# Substitutions in a nanobody against a putative pterin-4-alpha-carbinolamine dehydratase

The starting design is a 118-residue nanobody (VHH) modelled against a mostly helical surface of a putative pterin-4-alpha-carbinolamine dehydratase from Streptomycetaceae. All structures and effects described here are computed predictions and may not reflect real binding.

Target sequence: MNVMSEREIDEHLAGLPHWTRDGDTITRLVTPIRYHAGVALIVHVADLSRLTHHHADINLSFDGVRFTLTTHDAGGVLTDADFLLAERIDQVVTGHSAAWDIAALN

Starting nanobody: QVQLVEYGGGSVQAGGYLRLSCVASGSDTNLFFSGWYRQAPGKERELVASIFSLGSTNYADSVKGRFTISRDNAKNTVYLQMNSLKPEDTAVYYCAAKPILGPGSRYWGQGTQVTVSS

In silico complex, binder last:
């Protein structure tokens, strides 16, 4: 099993500017977002987790939707699975943001 | 398994341009991370540019605005367009990639020499 070096983690994170590292986790807070849009986002990300066989810790609060990624099966460390899911979450957020922005204007 | 082969290296004068290609073949050509790295003599290998499967890119500060990474999925090829080349860009350039399936595996090409003379 290849353990991700600190350098590899930094290299991957540099390509994902919406994500912040805290130790062995990476986190994205999606804000502002209305409650129902947040729930819809969470449902889409849950479906992505089925496809990638990897799940985020997800929190919906008044701050927005927070996605936190780590690989629990590997002992709570960052792996390629976390960064793959992060890229997919970013794609979903971009799609929801476009629809949400259009709806908010009209 | 992935095999990576770099093309396009060579010698150019400062201010010139080159385009590098990295062709992926094998059973695992569905790549989530691809990168161009370089290593000058006596220095550590450094990431120059990277691209994720959905198109997110990153560049080292030393090459921003001069180099562009891109991908052609139909050809399983990642490109590095290098413009406004400087003598300090002289290095062996390596392609690396990680497939979506087969976690923890990073594959490397053999490298291609780029020499920029003043």
């Amino acid at each position: 099993m290849n353990v991700m070096s600190e350098r590899e983690i930094d290299e991957h994170l540099a390509g994902l500017p919406h994500w912040t590292r805290d130790g062995d986790t990476i986190t994205r807070l999606v804000t502002p977002i209305r409650y129902h849009a947040g729930v819809a986002l969470i449902v889409h990300v849950a479906d992505l987790s089925r496809l990638t066989h990897h799940h985020a810790d997800i929190n919906l609060s008044f701050d927005g939707v927070r996605f936190t990624l780590t690989t629990h099966d590997a002992g709570g460390v960052l792996t390629d699975a976390d960064f793959l899911l992060a890229e997919r979450i970013d794609q979903v957020v971009t799609g929801h943001s476009a629809a949400w922005d259009i709806a908010a204007l009209n | 398994q992935v095999q990576l082969v770099e093309y396009g290296g060579g010698s150019v004068q400062a201010g010139g341009y080159l385009r590098l290609s990295c062709v992926a073949s094998g059973s695992d050509t569905n790549l989530f991370f691809s990168g161009w790295y370089r290593q000058a003599p006596g220095k550590e290998r450094e990431l120059v540019a990277s691209i994720f499967s959905l198109g997110s890119t990153n560049y080292a500060d030393s090459v921003k605005g001069r180099f562009t990474i891109s991908r052609d999925n139909a050809k399983n090829t990642v490109y590095l367009q290098m413009n406004s080349l400087k003598p300090e860009d002289t290095a062996v350039y390596y392609c690396a990639a990680k497939p979506i399936l087969g976690p923890g595996s990073r594959y490397w090409g053999q490298g291609t020499q780029v020499t920029v003379s003043s």

Numbering is sequential along each chain and follows no antibody scheme. The binder's CDR1 (F32, F33) covers target H12, with F32 also reaching D80 and L84. CDR2 (F52, S53, L54) lies along the target around E87. In CDR3, K98 and R106 form salt bridges within the target's acidic patch of E8, E11 and D80, while framework residues Y37 and L47 meet E11.

Each step substitutes binder residues in the reference, the best design up to that point.

## Step 1: L54Y + K98S

For L54Y + K98S, predicted binding is much lower. Binder L54 lies against target E87, R88 and Q91, and K98 forms salt bridges with E8 and D80. The variant cannot be placed reliably. Serine has neither lysine's charge nor its reach, a plausible cause, but the two substitutions are not separated.

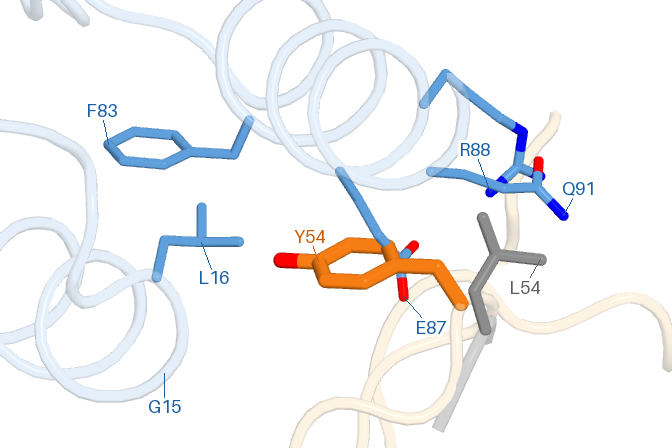
L54Y overlaid on the reference pose near target E87, R88 and Q91, with the old side chain gray, the new one orange and target residues blue. Here and below, any dashes link polar atoms that lie close in one sampled model; the text counts only contacts that most of the models share.

## Step 2: F32K

F32K leaves predicted affinity far below that of the reference. The CDR1 phenylalanine rests on target H12, D80 and L84, and with lysine no dependable binding mode emerges. Although D80 offers an opposite charge, a flexible cation probably cannot replace a flat ring between histidine and leucine.

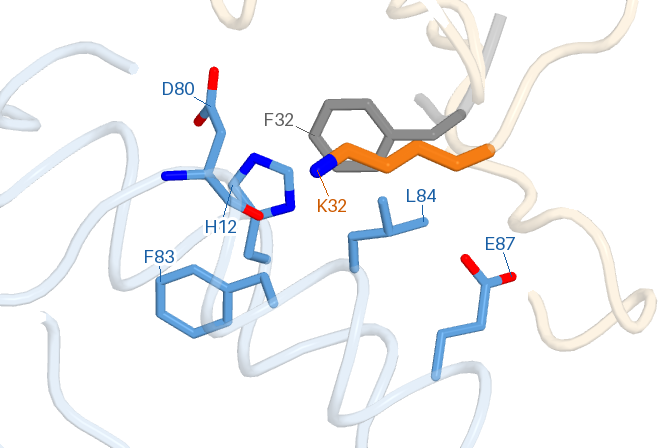
F32K beside target H12, D80 and L84.

## Step 3: L54N + G55E + I100L

Were the binder to take on L54N + G55E + I100L, the expected result would be a large loss of binding. Asparagine removes the hydrophobic bulk of binder L54, glutamate adds a negative charge where G55 grazes target E87, and leucine reshapes the side chain facing target L84. The variant's position is uncertain, and no single cause can be assigned.

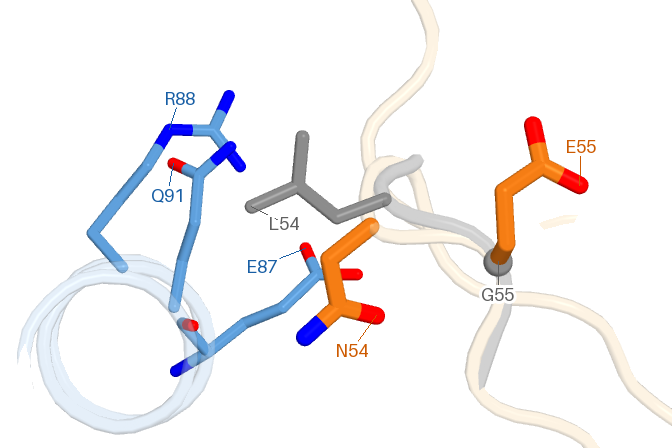
L54N and G55E overlaid on the reference pose near target E87, R88 and Q91.

## Step 4: F52A + G104Q + S105L

Under F52A + G104Q + S105L, the modelled interface becomes much weaker. Binder F52 spans target H12, G15, L16 and E87, a surface alanine is too small to cover. In CDR3, the G104 backbone hydrogen-bonds to target N2 and D80, which S105 only brushes, and larger residues may crowd this approach. No reliable complex is available to distinguish these possibilities.

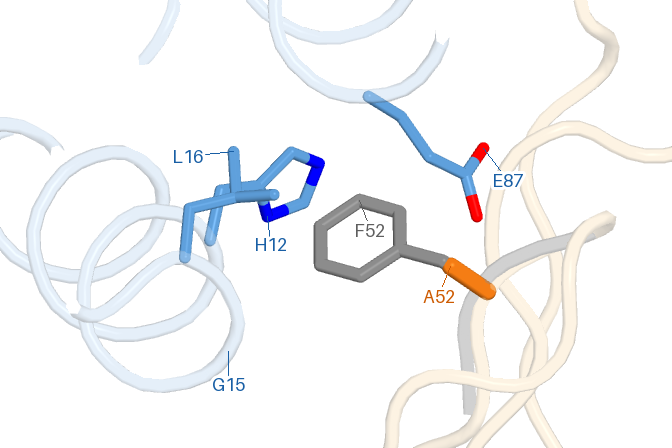
F52A overlaid on the reference pose near target H12, G15, L16 and E87.

## Step 5: F32Y

For F32Y, predicted binding is higher. Tyrosine keeps the ring contacts with target H12, D80 and L84 and adds hydrogen bonds to H12 and D80. The site thus appears to suit an aromatic ring with a polar tip. Elsewhere, the binder's G55 backbone gains a hydrogen bond to E87 and N58 reaches G15, while S53 loses its bond to R88. F32Y is carried forward.

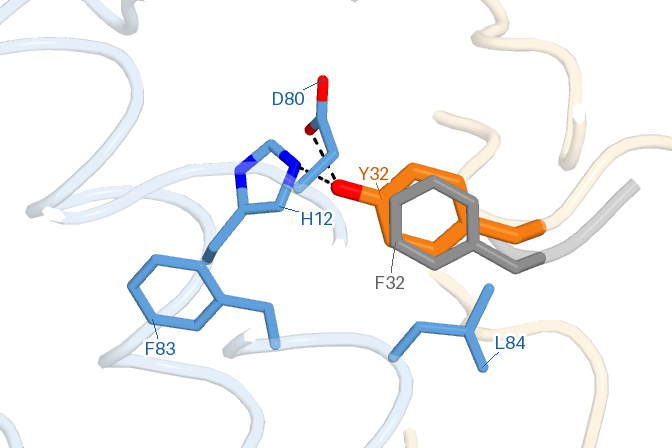
F32Y among target H12, D80, F83 and L84.

## Step 6: F33Y + S53Q

F33Y + S53Q improves predicted affinity over the reference. Binder Y33 lies on target H12 as phenylalanine did. S53, by now only in marginal contact with target E87, gives way to a glutamine that hydrogen-bonds to R88 and, through its backbone, to E87. The longer amide may reach R88 more easily, although its contribution is not isolated.

Binder Y32 also gains contact with F83, whereas Y37 loses its packing with E11, N58 its contact with G15, and K98 its hydrogen bond to H12. Both substitutions enter the reference.

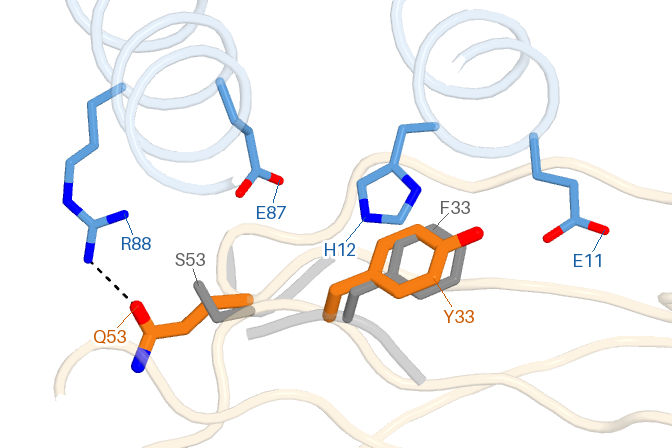
S53Q and F33Y with target H12, E87 and R88.

## Step 7: L54G

Were the binder to take on L54G, predicted binding would fall sharply. Leucine lies against target E87, R88 and Q91, whose long side chains offer nonpolar stems beneath their polar ends. Glycine cannot cover these and may also loosen the backbone that hydrogen-bonds to E87. The variant has no well-defined placement.

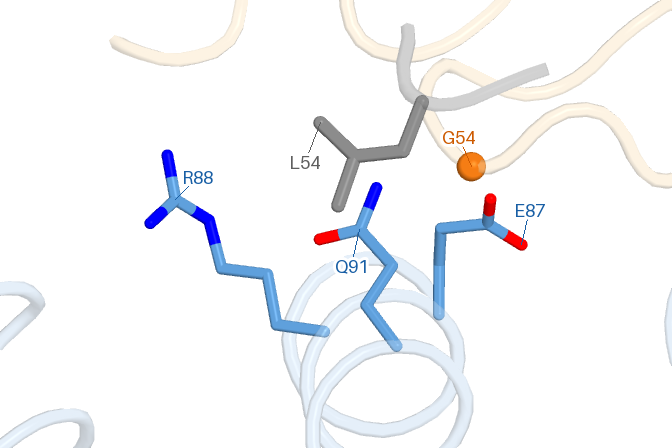
L54G facing target E87, R88 and Q91.

## Step 8: L54A + S56D

Under L54A + S56D, the interface is expected to become far weaker. Alanine removes most of the leucine side chain. Binder S56 hydrogen-bonds to target E87 through both backbone and side chain, and aspartate would set one carboxylate against another. Either could explain why the variant fails to dock convincingly.

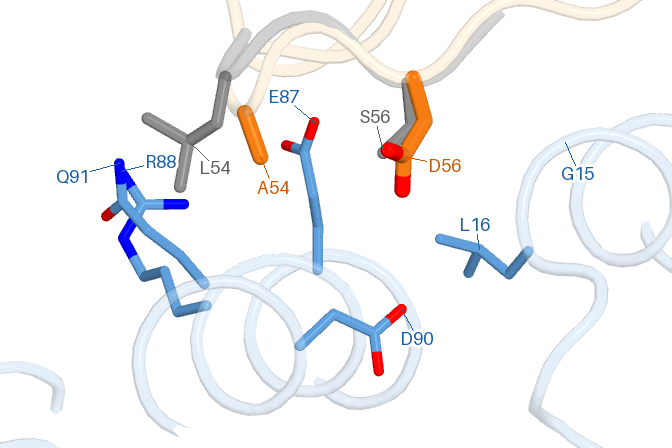
S56D and L54A overlaid on the reference pose near target E87, R88 and Q91.

## Step 9: F52H + P103H

For F52H + P103H, computed binding is much lower. Binder F52 here also reaches target F83, and the smaller, more polar histidine may be a poor partner for L16 and F83. P103 only skims target N2, but replacing it could alter the shape of CDR3. The variant's contacts cannot be determined.

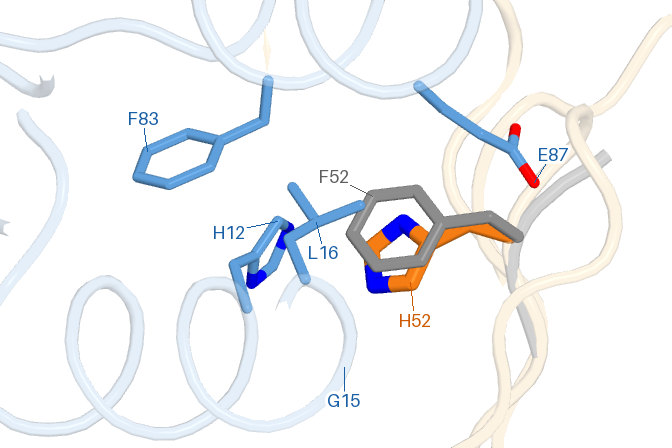
F52H overlaid on the reference pose near target H12, L16, F83 and E87.

## Step 10: G55L

G55L greatly diminishes predicted affinity relative to the reference, and no trustworthy complex results. Binder G55 engages target E87 through a backbone hydrogen bond. The CDR2 turn probably needs either a conformation that glycine adopts readily or the space left by its missing side chain.

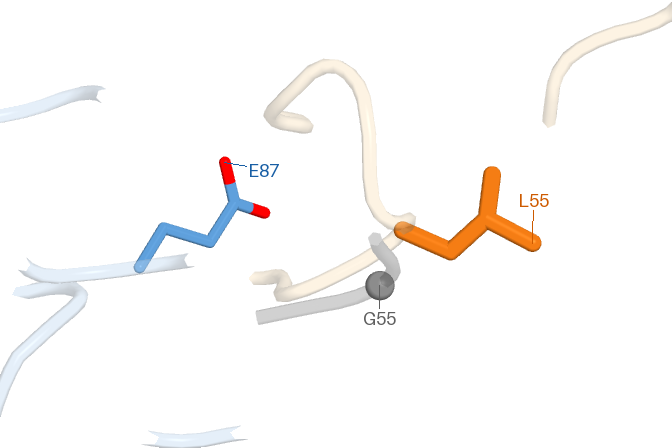
G55L next to target E87.

## Step 11: F52S + K98H

Were the binder to take on F52S + K98H, a large loss of binding would be expected. Serine removes the ring that covers target H12, G15 and L16. Histidine, shorter than lysine and mostly neutral, is unlikely to maintain the salt bridges to target E8 and D80. The variant's placement is unresolved, as is each substitution's share of the loss.

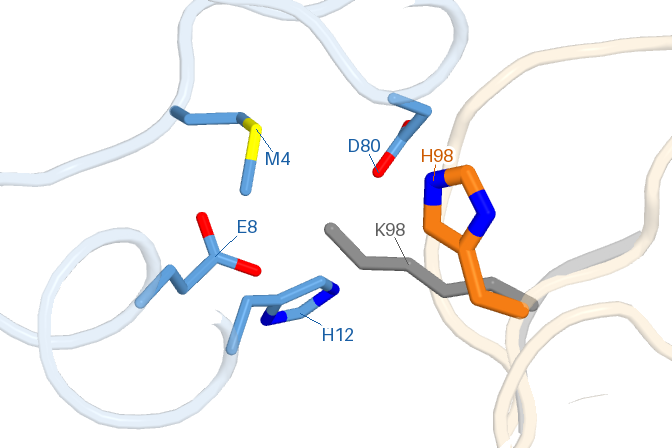
K98H overlaid on the reference pose near target E8, H12 and D80.

## Step 12: N30D + N58Y + I100L

Under N30D + N58Y + I100L, the predicted interface becomes stronger. Binder position 30 has no persistent target contact before or after. Y58 meets target A14 and L100 meets target L84, as their predecessors did. Binder Y37 regains its packing with E11, and Y32 loses contact with F83.

These contacts do not clearly explain the gain, though a ring may cover A14 better than a small amide does. All three substitutions are carried forward.

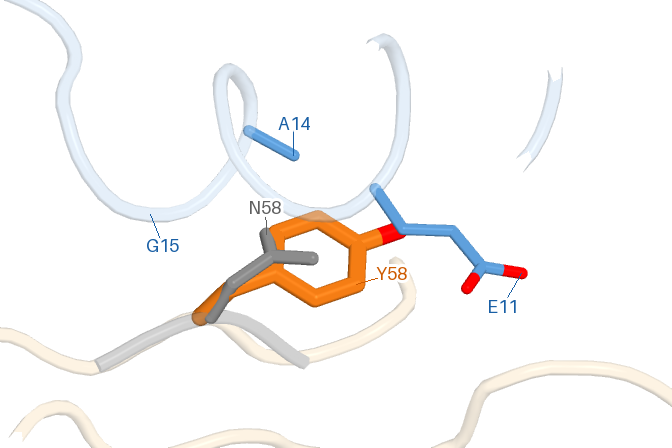
N58Y beside target E11, A14 and G15.

## Step 13: Y32T + Y33I + F52Y

For Y32T + Y33I + F52Y, predicted binding is far lower. All three binder rings contact target H12 in the reference. Two become short, branched side chains, with threonine unlikely to reach the hydrogen-bond partners of Y32, and the third gains a hydroxyl. No credible arrangement is found, possibly because H12 loses much of its aromatic cover.

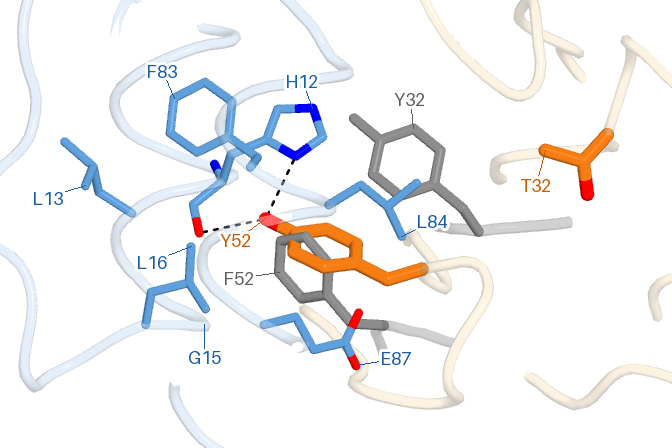
F52Y and Y32T with target H12, L16, L84 and E87.

## Step 14: Y32V + L54Y + R106E

Y32V + L54Y + R106E lowers predicted affinity far below the reference. Binder V32 retains only the contact with target L84, giving up H12 and D80. R106 forms salt bridges with target E8 and E11, whereas E106 brings a like charge close to both, despite pairing with R7. Y54 keeps leucine's contacts and adds a hydrogen bond to R88.

Binder Q53 also loses its bond to R88, and L100 its contact with L84. The contacts point to positions 32 and 106 more than to 54, but this is an inference.

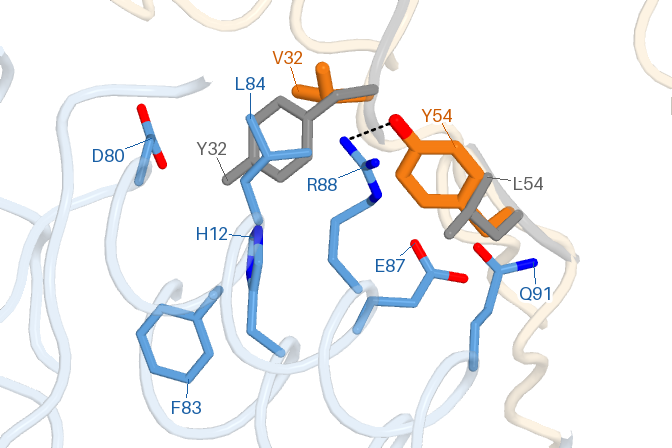
L54Y and Y32V with target H12, D80, L84, E87 and R88.

## Step 15: Q53H + L54H + Y58L

Were the binder to take on Q53H + L54H + Y58L, modelled binding would drop steeply. Histidines replace the glutamine bonded to target R88 and the leucine lying along E87, R88 and Q91, while the ring over target A14 is removed. Adjacent imidazoles may fit this helix poorly, but the variant is too uncertainly placed to tell.

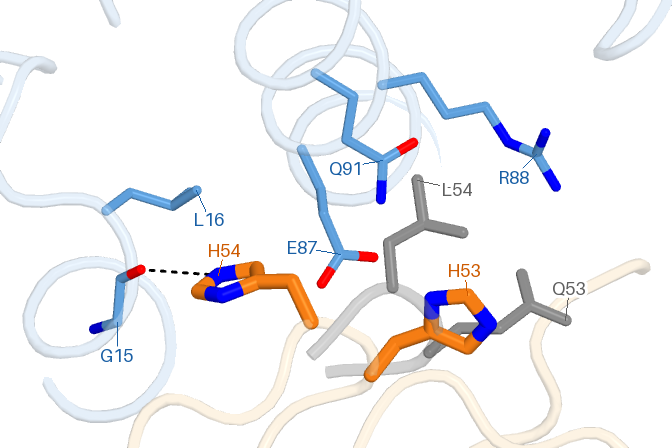
L54H and Q53H near target E87, R88 and Q91.

## Step 16: Y33R + F52Y + L100V

Under Y33R + F52Y + L100V, the computed interface becomes much weaker. Arginine replaces a ring on target H12 with a flexible cation, tyrosine adds a hydroxyl to the ring over G15 and L16, and valine shortens the side chain facing L84. Nearby target acids could attract the arginine, yet no clear binding mode appears, and the cause remains open.

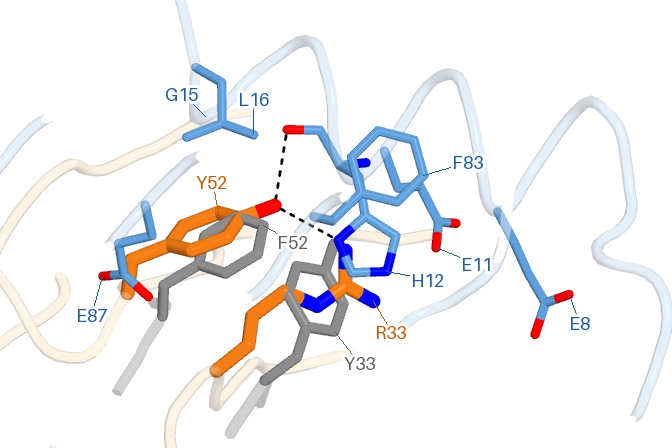
F52Y and Y33R with target E8, E11, H12 and L16.

## Step 17: F52Y + L54G

For F52Y + L54G, expected binding is much lower, and the complex is poorly defined. Both binder positions border target E87 in the reference. L54G alone produces a large predicted loss in step 7, so this result shows only that the added hydroxyl at position 52 does not compensate for it.

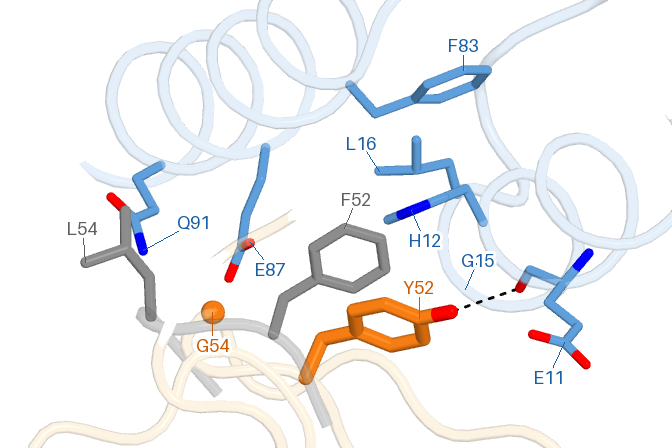
F52Y and L54G near target H12, L16, E87 and Q91.

## Step 18: F52Y + L54D

F52Y + L54D sharply reduces predicted affinity against the reference, again without a reliable placement. Aspartate could in principle pair with target R88, but it would trade leucine's nonpolar surface for a negative charge beside E87. The hydroxyl of binder Y52 may also be hard to accommodate near target L16, although F52Y is never tested alone.

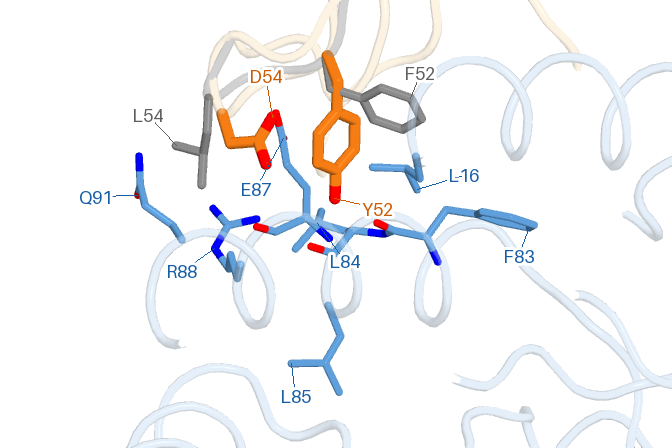
F52Y and L54D overlaid on the reference pose near target L16, E87 and R88.

## Step 19: Y58M

Were the binder to take on Y58M, the predicted result would be a loss of binding. Methionine still contacts target A14. Elsewhere, binder K98 regains its hydrogen bond to H12, while Y32 loses its packing against that residue. A rigid ring at position 58 may seat the binder better than a flexible chain, though the local contacts do not show why. Y58 is retained.

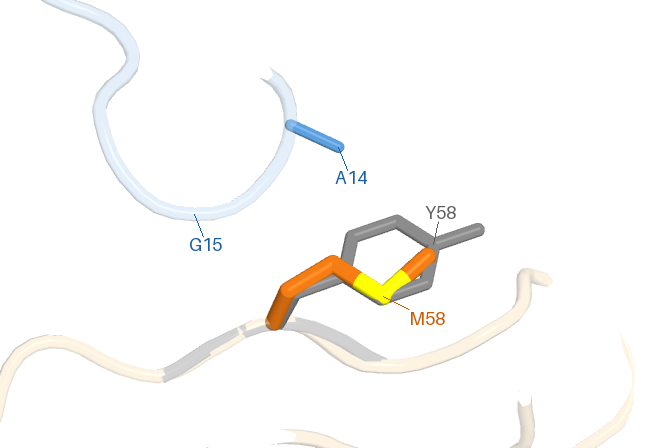
Y58M beside target A14 and G15.

## Final design

The best design comes from step 12 and carries N30D + F32Y + F33Y + S53Q + N58Y + I100L. Its interface is modelled with confidence, and its predicted binding is far better than that of the starting design.

Final nanobody: QVQLVEYGGGSVQAGGYLRLSCVASGSDTDLYYSGWYRQAPGKERELVASIFQLGSTYYADSVKGRFTISRDNAKNTVYLQMNSLKPEDTAVYYCAAKPLLGPGSRYWGQGTQVTVSS

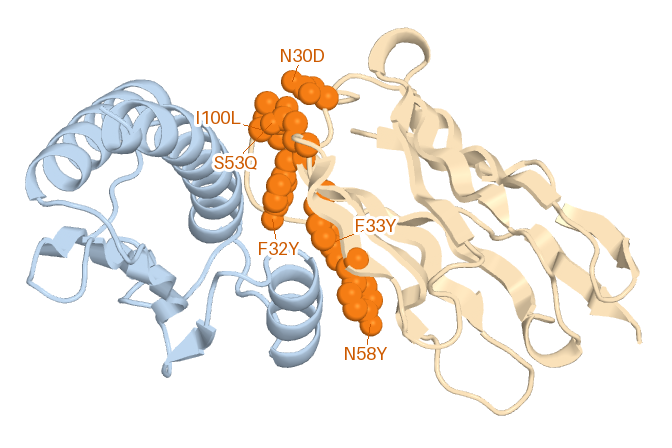
The final complex, with the target pale blue, the binder pale orange and side chains that differ from the start as orange spheres.

## What the target wants from a binder

The predictions favor aromatic cover around target H12, supplied by binder positions 32, 33 and 52. Tyrosine at 32 is the best-supported choice, since it improves predicted binding on its own and adds hydrogen bonds to H12 and D80. Phenylalanine is favored at 52, although its replacements all come with other substitutions.

Around target E87, the predictions favor a CDR2 turn whose backbone hydrogen-bonds to the glutamate, with leucine at 54, glycine at 55 and serine at 56, and with glutamine at 53 reaching R88. The acidic patch of E8, E11 and D80 appears to suit long cationic side chains at binder positions 98 and 106. At the edges, tyrosine at 58 is preferred to methionine over target A14, and a branched nonpolar residue at 100 meets L84.

The clearest changes to avoid, each causing a large predicted loss by itself, are F32K, L54G and G55L. Combined substitutions also argue, less directly, against shrinking the rings around H12, removing the CDR3 positive charges, or placing acidic side chains beside target E8, E11 or E87.